# Mutating an antibody Fv against COG1872

The target is COG1872, from a hydrothermal vent metagenome.

Target sequence (residues unprefixed): MQREKSSHSDSPTKNYLSPAPDKAGIYLKVILQPGASKEMIVGPYQGSLKVKVNSRPVEGAANKNLVALISKSMHVAKSSIVIKQGKTSRSKVLLIKGITMNEADKYIDAVIAKSNR

Starting Fv (prefixes H: and L:, each chain numbered sequentially): VH: QVQLVQSGAEVKETGESLNISCKVSGNNFTKYALSWVRQMPGNGLEWMGRIYPGKSEINYRPSFQGHVTISADKSTSTAYLQWRSLKASDTAMYYCARLLFAEDWDEEFNEEDLIWGQGTMVTVSS VL: EIVMTQSPLTLPVTPGAPASISCRSSQSLLDSDGVGLLDWYLQKPGQSPQLLIYLTMVRLSGVPDRFSGSGSGTDFTLKISRVEAEDVGVYYCMQSGSGNDFGQGTRLEIK

Structure prediction before any mutation:
Amino acid sequence: MQREKSSHSDSPTKNYLSPAPDKAGIYLKVILQPGASKEMIVGPYQGSLKVKVNSRPVEGAANKNLVALISKSMHVAKSSIVIKQGKTSRSKVLLIKGITMNEADKYIDAVIAKSNR
Amino acid sequence: QVQLVQSGAEVKETGESLNISCKVSGNNFTKYALSWVRQMPGNGLEWMGRIYPGKSEINYRPSFQGHVTISADKSTSTAYLQWRSLKASDTAMYYCARLLFAEDWDEEFNEEDLIWGQGTMVTVSS
Amino acid sequence: EIVMTQSPLTLPVTPGAPASISCRSSQSLLDSDGVGLLDWYLQKPGQSPQLLIYLTMVRLSGVPDRFSGSGSGTDFTLKISRVEAEDVGVYYCMQSGSGNDFGQGTRLEIK
Repeated sequence: MQREKSSHSDSPTKNYLSPAPDKAGIYLKVILQPGASKEMIVGPYQGSLKVKVNSRPVEGAANKNLVALISKSMHVAKSSIVIKQGKTSRSKVLLIKGITMNEADKYIDAVIAKSNR
Repeated sequence: QVQLVQSGAEVKETGESLNISCKVSGNNFTKYALSWVRQMPGNGLEWMGRIYPGKSEINYRPSFQGHVTISADKSTSTAYLQWRSLKASDTAMYYCARLLFAEDWDEEFNEEDLIWGQGTMVTVSS
Repeated sequence: EIVMTQSPLTLPVTPGAPASISCRSSQSLLDSDGVGLLDWYLQKPGQSPQLLIYLTMVRLSGVPDRFSGSGSGTDFTLKISRVEAEDVGVYYCMQSGSGNDFGQGTRLEIK
């Protein structure tokens, strides 16, 4: 069994991810940029994950697009994603159920790496 | 970035009235709730109540209702904590603060705005 | 009103050692999604309180990852994995679901 990093926590150095209670999911901090021509997870920004969505000025459209993008990127159902803070704000805290911290960290890193190409 | 700037220290006598203030920088005053928190000498923090300036809505901790008045002036982006008649037990540090409150709350959220004023020391002698 | 009870009330810690602060509420702090509406504050000597953690476990941006929160229902814990001199002060838990109620505080001291 590999023990090279046993003294270093697997918890990410990323401020935008936190475990949720009972290990059923994670919290994700997001800063949303609506009205973008391209929907994408951009990367870290001031302790949040910056996300661009192609939203309409219709109320709630940005949230719907955000949930869809995160659902696709994290391989979870849209119903597993709850906006816990900032429903009417660009700064948001999402509760994402059915995913571990390690899975979330891996998926986000992969998506950021792909976006930077 | 929001800043909460409070009025200066007060030295008063029992029975006097007092009005202390908390000025919020920027134009977000009506989008946030603002709380008052008491800290008696050598003691912990005690939430007194909050005001929603955009909704003209005020909630008090029951033990403070009737003893203090919380109000706001939207034109100056200033919240107030007022006493009609001070007691010696009102000697404390008073903070205004942006505190989190249940999710059914419909205001803007920004971690940078979850801050406290510098405090106003109120000393009441008999 | 929800009674918030912290323990210990005074916590002397050797620099570099871990610290653990307990907070118990008289009622469940879970919302309908199972999220604990419990926040942690630090008041450093001579300063206003500052938020460290909200929603039980979410660190405010800029708070070091040596701070972590946990708990569910009525039992909550703040942990500091390695105490530093700058961590000295009084720690308060606060419920954010129905009004706001603070614990009585835990004074962290370097021994």

All structures here are predictions, and the binding outcomes are computed from them rather than measured.

## 1. L:Met57→Ser

L:Met57→Ser comes out about level with the starting design in the prediction, so the start remains the incumbent. In CDR-L2, the methionine lies against target Pro19, Ala20 and Pro21. Serine instead hydrogen-bonds to the Pro19 backbone and, through its own backbone, to Ser18, while H:Phe101 gains contact with Gln85. These gains may simply offset the lost packing.

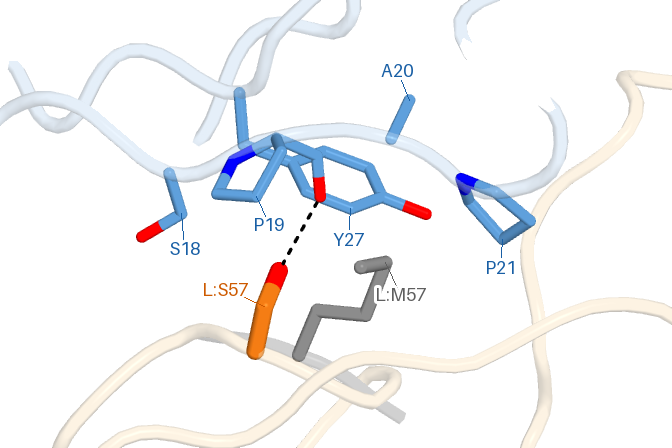
L:Met57→Ser beside Ser18, Pro19, Ala20 and Pro21, with the old side chain gray, the new one orange and the target blue. In every panel, a dashed line is a polar contact in that particular model; a bond that most other predictions lack is treated as absent in the text.

## 2. H:Glu107→Ser, H:Glu108→Tyr, L:Ser61→Gln

Together, H:Glu107→Ser, H:Glu108→Tyr and L:Ser61→Gln are strongly disfavored by the calculation and are dropped. In the incumbent, both CDR-H3 glutamates graze Thr88, and L:Ser61 hydrogen-bonds to Lys29. The mutant cannot be placed reliably on the target, and no single mutation can be blamed.

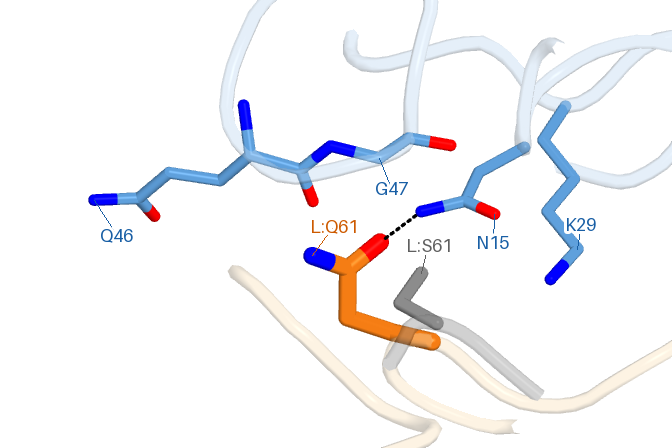
L:Ser61→Gln near Asn15, Lys29, Gln46 and Gly47.

## 3. H:Glu108→Ser, H:Glu111→Phe, L:Ser61→Thr

Combining H:Glu108→Ser, H:Glu111→Phe and L:Ser61→Thr is predicted to diminish binding sharply, and the incumbent stays. No dependable complex emerges. Phenylalanine cannot reproduce the salt bridge from H:Glu111 to Lys29, a plausible cost, although L:Ser61 bonds to the same lysine and the effects are not separated.

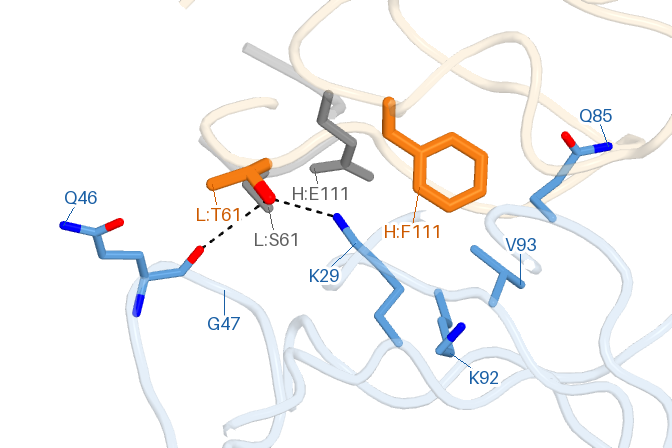
L:Ser61→Thr and H:Glu111→Phe with Lys29, Gln46, Gln85 and Val93.

## 4. L:Asn100→Phe

L:Asn100→Phe comes out far behind the incumbent in the prediction and is set aside. This CDR-L3 asparagine has no lasting contact with the target, and the mutant's binding position is uncertain. The contacts do not explain the loss.

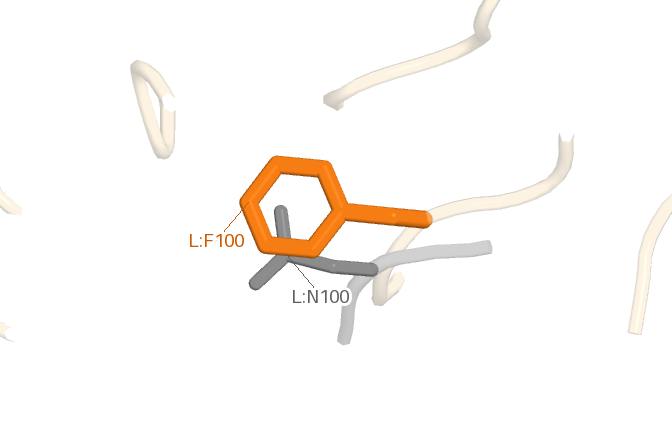
L:Asn100→Phe, with no target residue near enough to draw.

## 5. H:Trp105→Glu, H:Glu108→Asp, L:Asn100→Phe

The design with H:Trp105→Glu, H:Glu108→Asp and L:Asn100→Phe is favored by the calculation and becomes the incumbent. Where the CDR-H3 tryptophan has no stable partner, glutamate rests against Lys87 and forms a salt bridge with it. H:Glu108 only brushes Thr88 and Ser89, whereas the shorter aspartate hydrogen-bonds to Ser89. L:Phe100 makes no consistent contact. The new polar pairings probably help, but this design alone cannot divide the credit.

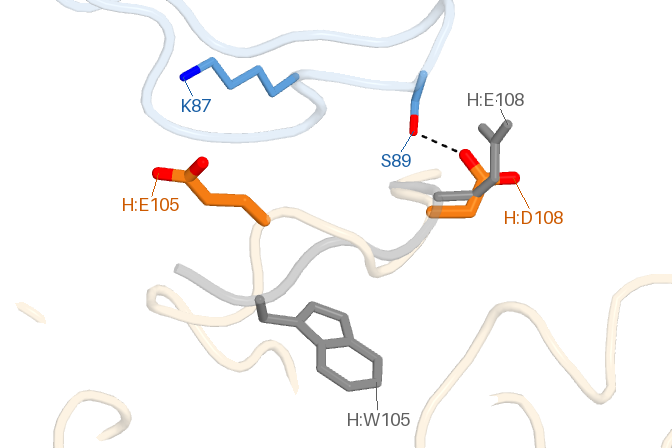
H:Trp105→Glu and H:Glu108→Asp by Lys87 and Ser89, with the old binder overlaid on the new pose.

## 6. H:Glu105→Trp

The reversion H:Glu105→Trp is expected to reduce affinity greatly, so glutamate is kept. Bulky, neutral tryptophan cannot form the salt bridge to Lys87, and the model no longer settles on a complex. This isolates H:Glu105 as necessary to the previous design's predicted gain, probably through charge pairing.

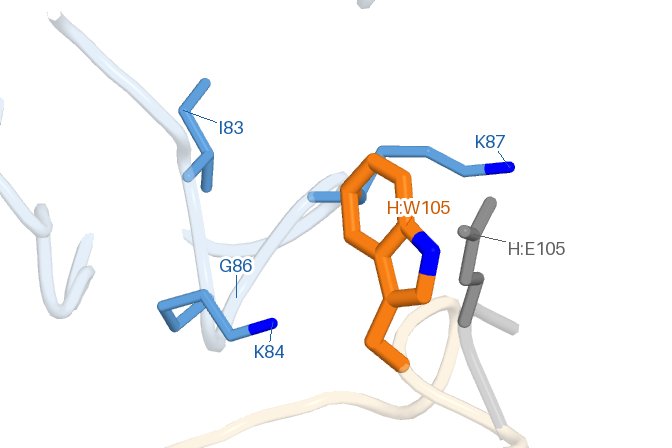
H:Glu105→Trp near Ile83, Lys84, Gly86 and Lys87.

## 7. L:Met57→Ser

On the current incumbent, L:Met57→Ser is predicted to boost binding and is carried forward. Methionine's packing along Pro19 to Pro21 again gives way to a hydrogen bond with the Pro19 backbone, but now neighboring L:Thr56 settles against Pro21. That replacement packing may explain why a mutation that is neutral in design 1 helps in this background.

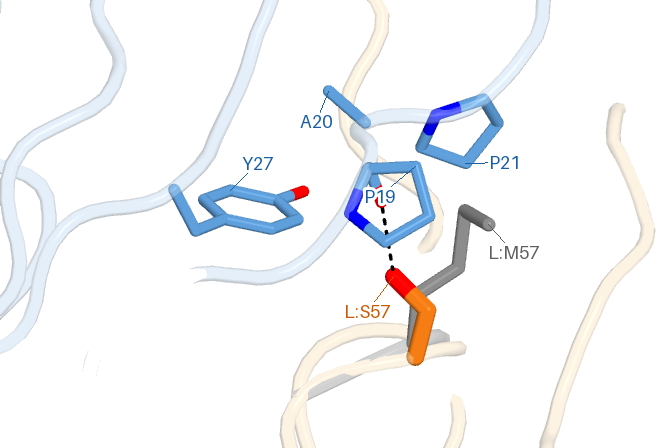
L:Met57→Ser alongside Pro19, Ala20, Pro21 and Tyr27.

## 8. H:Glu112→Asn

H:Glu112→Asn falls far behind in the prediction and is discarded. The glutamate only skims Gln46, and asparagine has no persistent contact. Elsewhere in CDR-H3, H:Leu100 leaves Gln85 and H:Asp108 loses its bond to Ser89, suggesting that the loop shifts. New contacts from H:Phe101 to Gln85, L:Leu30 to Pro21 and L:Ser57 to Ser18 apparently do not compensate.

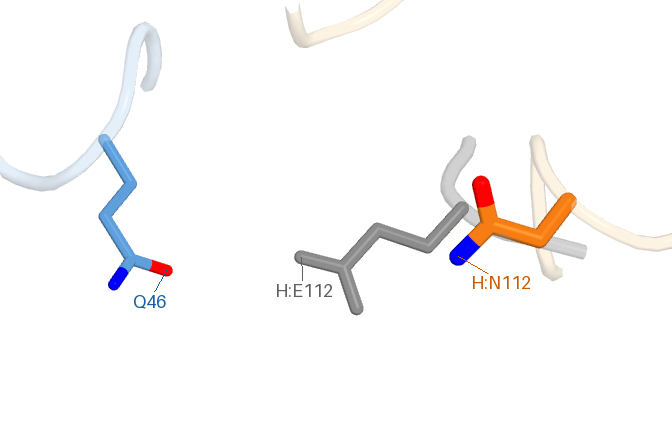
H:Glu112→Asn next to Gln46.

## 9. L:Leu37→Asn

L:Leu37→Asn is expected to enhance affinity, and this design takes over as incumbent. Neither side chain at this CDR-L1 position engages the target steadily. Nearby L:Val35, however, trades Lys84 for Pro21 and Leu95, and L:Leu55 gains Val93. The benefit therefore seems indirect, with nonpolar side chains seated better on nonpolar target surface.

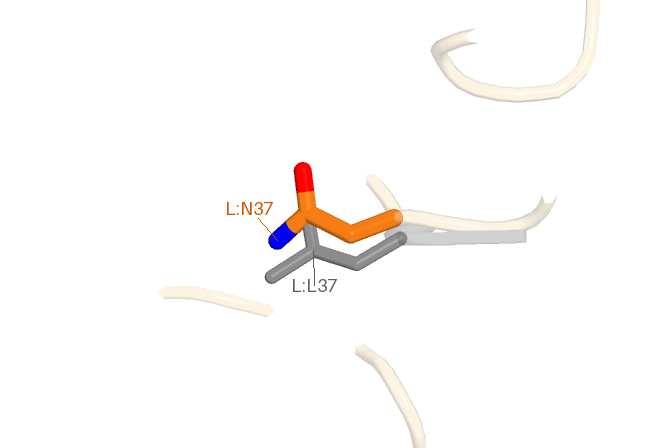
L:Leu37→Asn, with no target residue within drawing range.

## 10. H:Phe109→Ser

The calculation heavily disfavors H:Phe109→Ser, leaving the incumbent in place. This CDR-H3 phenylalanine covers Gln85, Gly86, Ser91, Lys92 and Val93, and its backbone bonds to Ser89. Serine merely grazes Gln85 and Gly86. H:Asp108 switches from Ser89 to Thr88, H:Asn110 picks up Ser89, and framework L:Ser72 loses Asp22. Rearranged hydrogen bonds appear to be no substitute for the ring's broad packing.

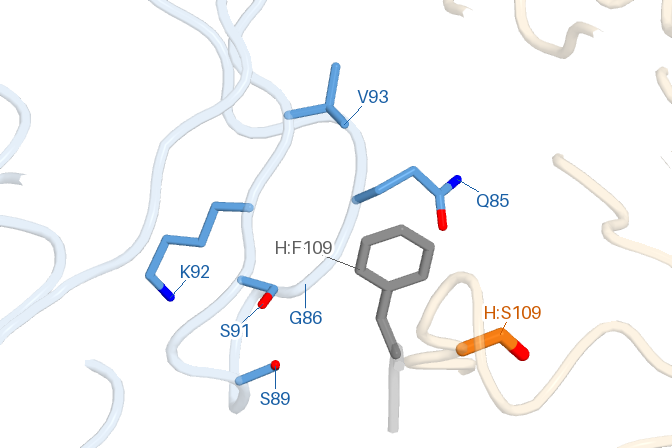
H:Phe109→Ser among Gln85, Gly86, Ser91, Lys92 and Val93.

## 11. H:Glu107→Asp, L:Gly34→Phe, L:Val58→Phe

Jointly, H:Glu107→Asp, L:Gly34→Phe and L:Val58→Phe are predicted to diminish binding severely, and none is kept. In the incumbent, H:Glu107 brushes Thr88 and Ser89, L:Gly34 just reaches Ala24, and L:Val58 fits against Tyr27 and Lys29. The added rings might crowd the interface, but without a reliable mutant complex the cause remains open.

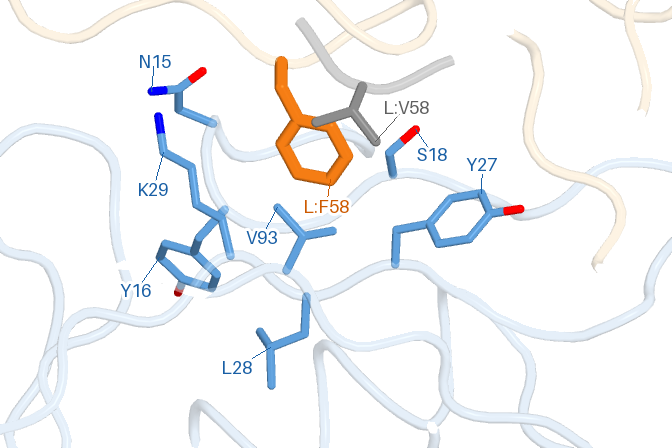
L:Val58→Phe near Asn15, Ser18, Tyr27 and Lys29.

## 12. H:Ala102→Ser, L:Asp31→Glu, L:Leu55→Ala

With H:Ala102→Ser, L:Asp31→Glu and L:Leu55→Ala, the design comes out far behind in the prediction, and the incumbent stands. H:Ala102 lightly touches Gln85, L:Asp31 forms a salt bridge with Lys84, and L:Leu55 sits against Tyr27 and Val93. Lengthening the acid or trimming the leucine could each hurt, but the mutant's placement is too uncertain to tell.

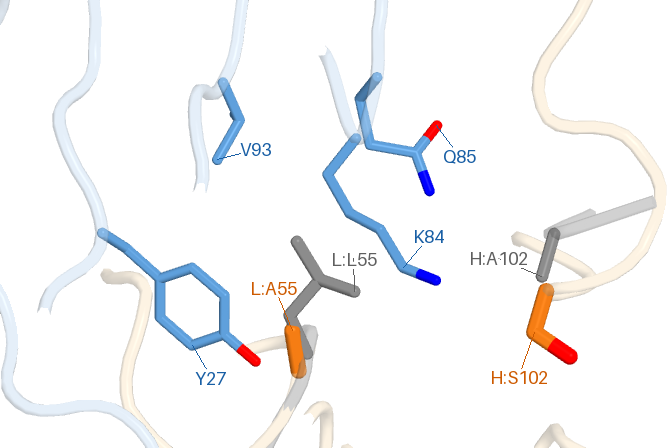
L:Leu55→Ala and H:Ala102→Ser with Tyr27, Lys84, Gln85 and Val93.

## 13. L:Leu60→Gln

L:Leu60→Gln is expected to reduce affinity steeply and is not adopted. This CDR-L2 leucine has only glancing contact with Asn15 and Lys29, and glutamine retains the latter. On the other chain, the bond from H:Asp108 to Ser89 disappears, hinting at a change in how the Fv sits.

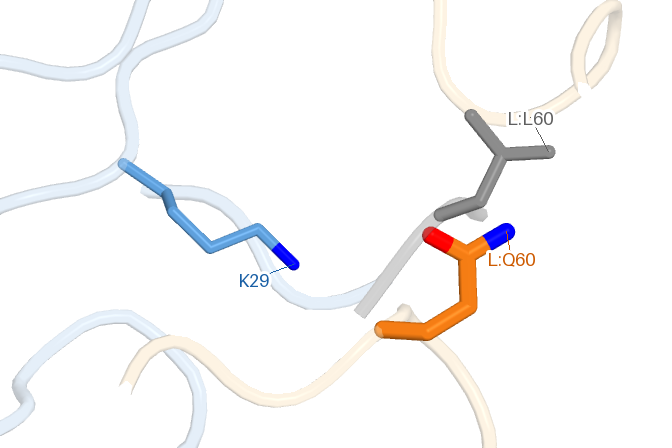
L:Leu60→Gln beside Lys29.

## 14. L:Leu60→Trp

L:Leu60→Trp is strongly disfavored by the calculation, so leucine stays. Tryptophan also just skims Lys29. The L:Leu55 backbone gains a hydrogen bond to Tyr27, but those from L:Ser61 to Lys29 and H:Asp108 to Ser89 vanish. Since polar and aromatic replacements both fare poorly, leucine may help position the loop.

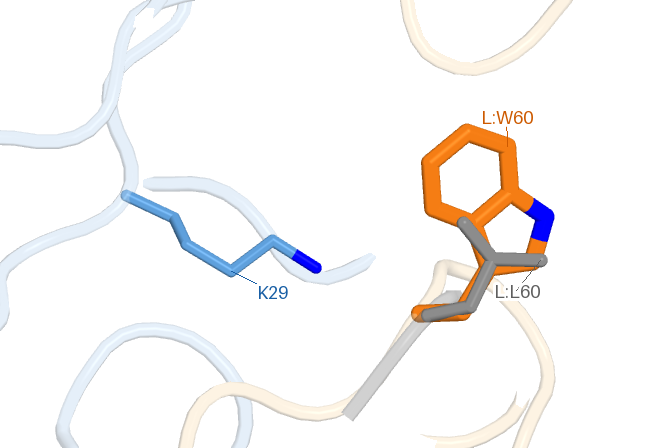
L:Leu60→Trp beside Lys29.

## 15. H:Phe109→Gly

H:Phe109→Gly is predicted to diminish binding greatly, and the incumbent is retained. Glycine keeps neither the ring's packing nor the backbone bond to Ser89. L:Val35 also loses Pro21, and L:Ser72 loses Asp22. As with serine, the losses reach the light chain, suggesting that the ring anchors the wider interface.

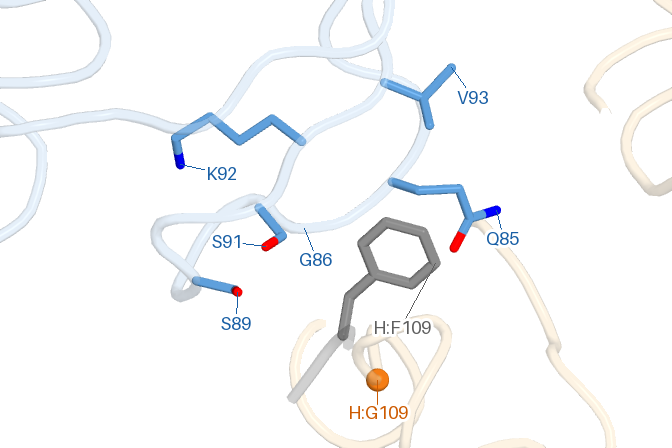
H:Phe109→Gly among Gln85, Gly86, Ser89, Ser91 and Val93.

## The best design and what the target favors

Design 9 is the best overall and comes out far ahead of the start in the prediction, with a confidently modelled interface. It carries H:Trp105→Glu, H:Glu108→Asp, L:Leu37→Asn, L:Met57→Ser and L:Asn100→Phe.

Final sequence: VH: QVQLVQSGAEVKETGESLNISCKVSGNNFTKYALSWVRQMPGNGLEWMGRIYPGKSEINYRPSFQGHVTISADKSTSTAYLQWRSLKASDTAMYYCARLLFAEDEDEDFNEEDLIWGQGTMVTVSS VL: EIVMTQSPLTLPVTPGAPASISCRSSQSLLDSDGVGNLDWYLQKPGQSPQLLIYLTSVRLSGVPDRFSGSGSGTDFTLKISRVEAEDVGVYYCMQSGSGFDFGQGTRLEIK

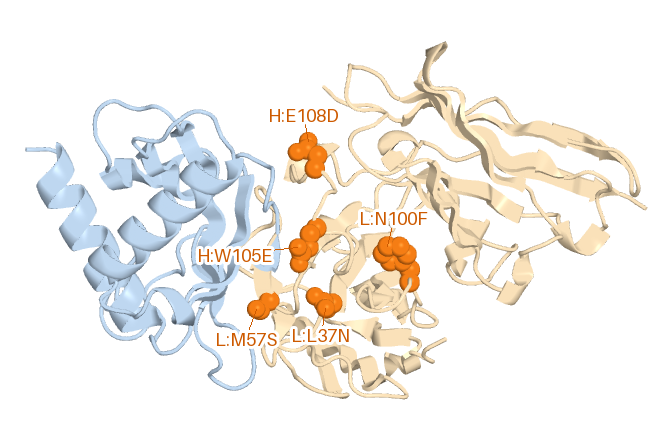
The final complex, with the target pale blue, the binder pale orange and side chains changed from the start as orange spheres.

The predictions favor acidic side chains facing the target's lysines: H:Glu105 at Lys87, H:Glu111 at Lys29, L:Asp31 at Lys84, and L:Asp33 at Lys84 and Lys97. Of these, only H:Glu105 is tested alone. They also favor the aromatic H:Phe109 across Gln85, Gly86 and Ser91 to Val93, with aliphatic L:Val35, L:Leu55 and L:Val58 around Tyr27. Short polar side chains supply hydrogen bonds, from H:Asp108 to Ser89, L:Ser57 to the Pro19 backbone and L:Ser61 to Lys29.

The calculations argue against shrinking H:Phe109, restoring H:Trp105, or assuming that lightly engaged residues such as H:Glu112 and L:Leu60 are free to change. Every replacement tried at those last two positions costs the modelled bond between H:Asp108 and Ser89.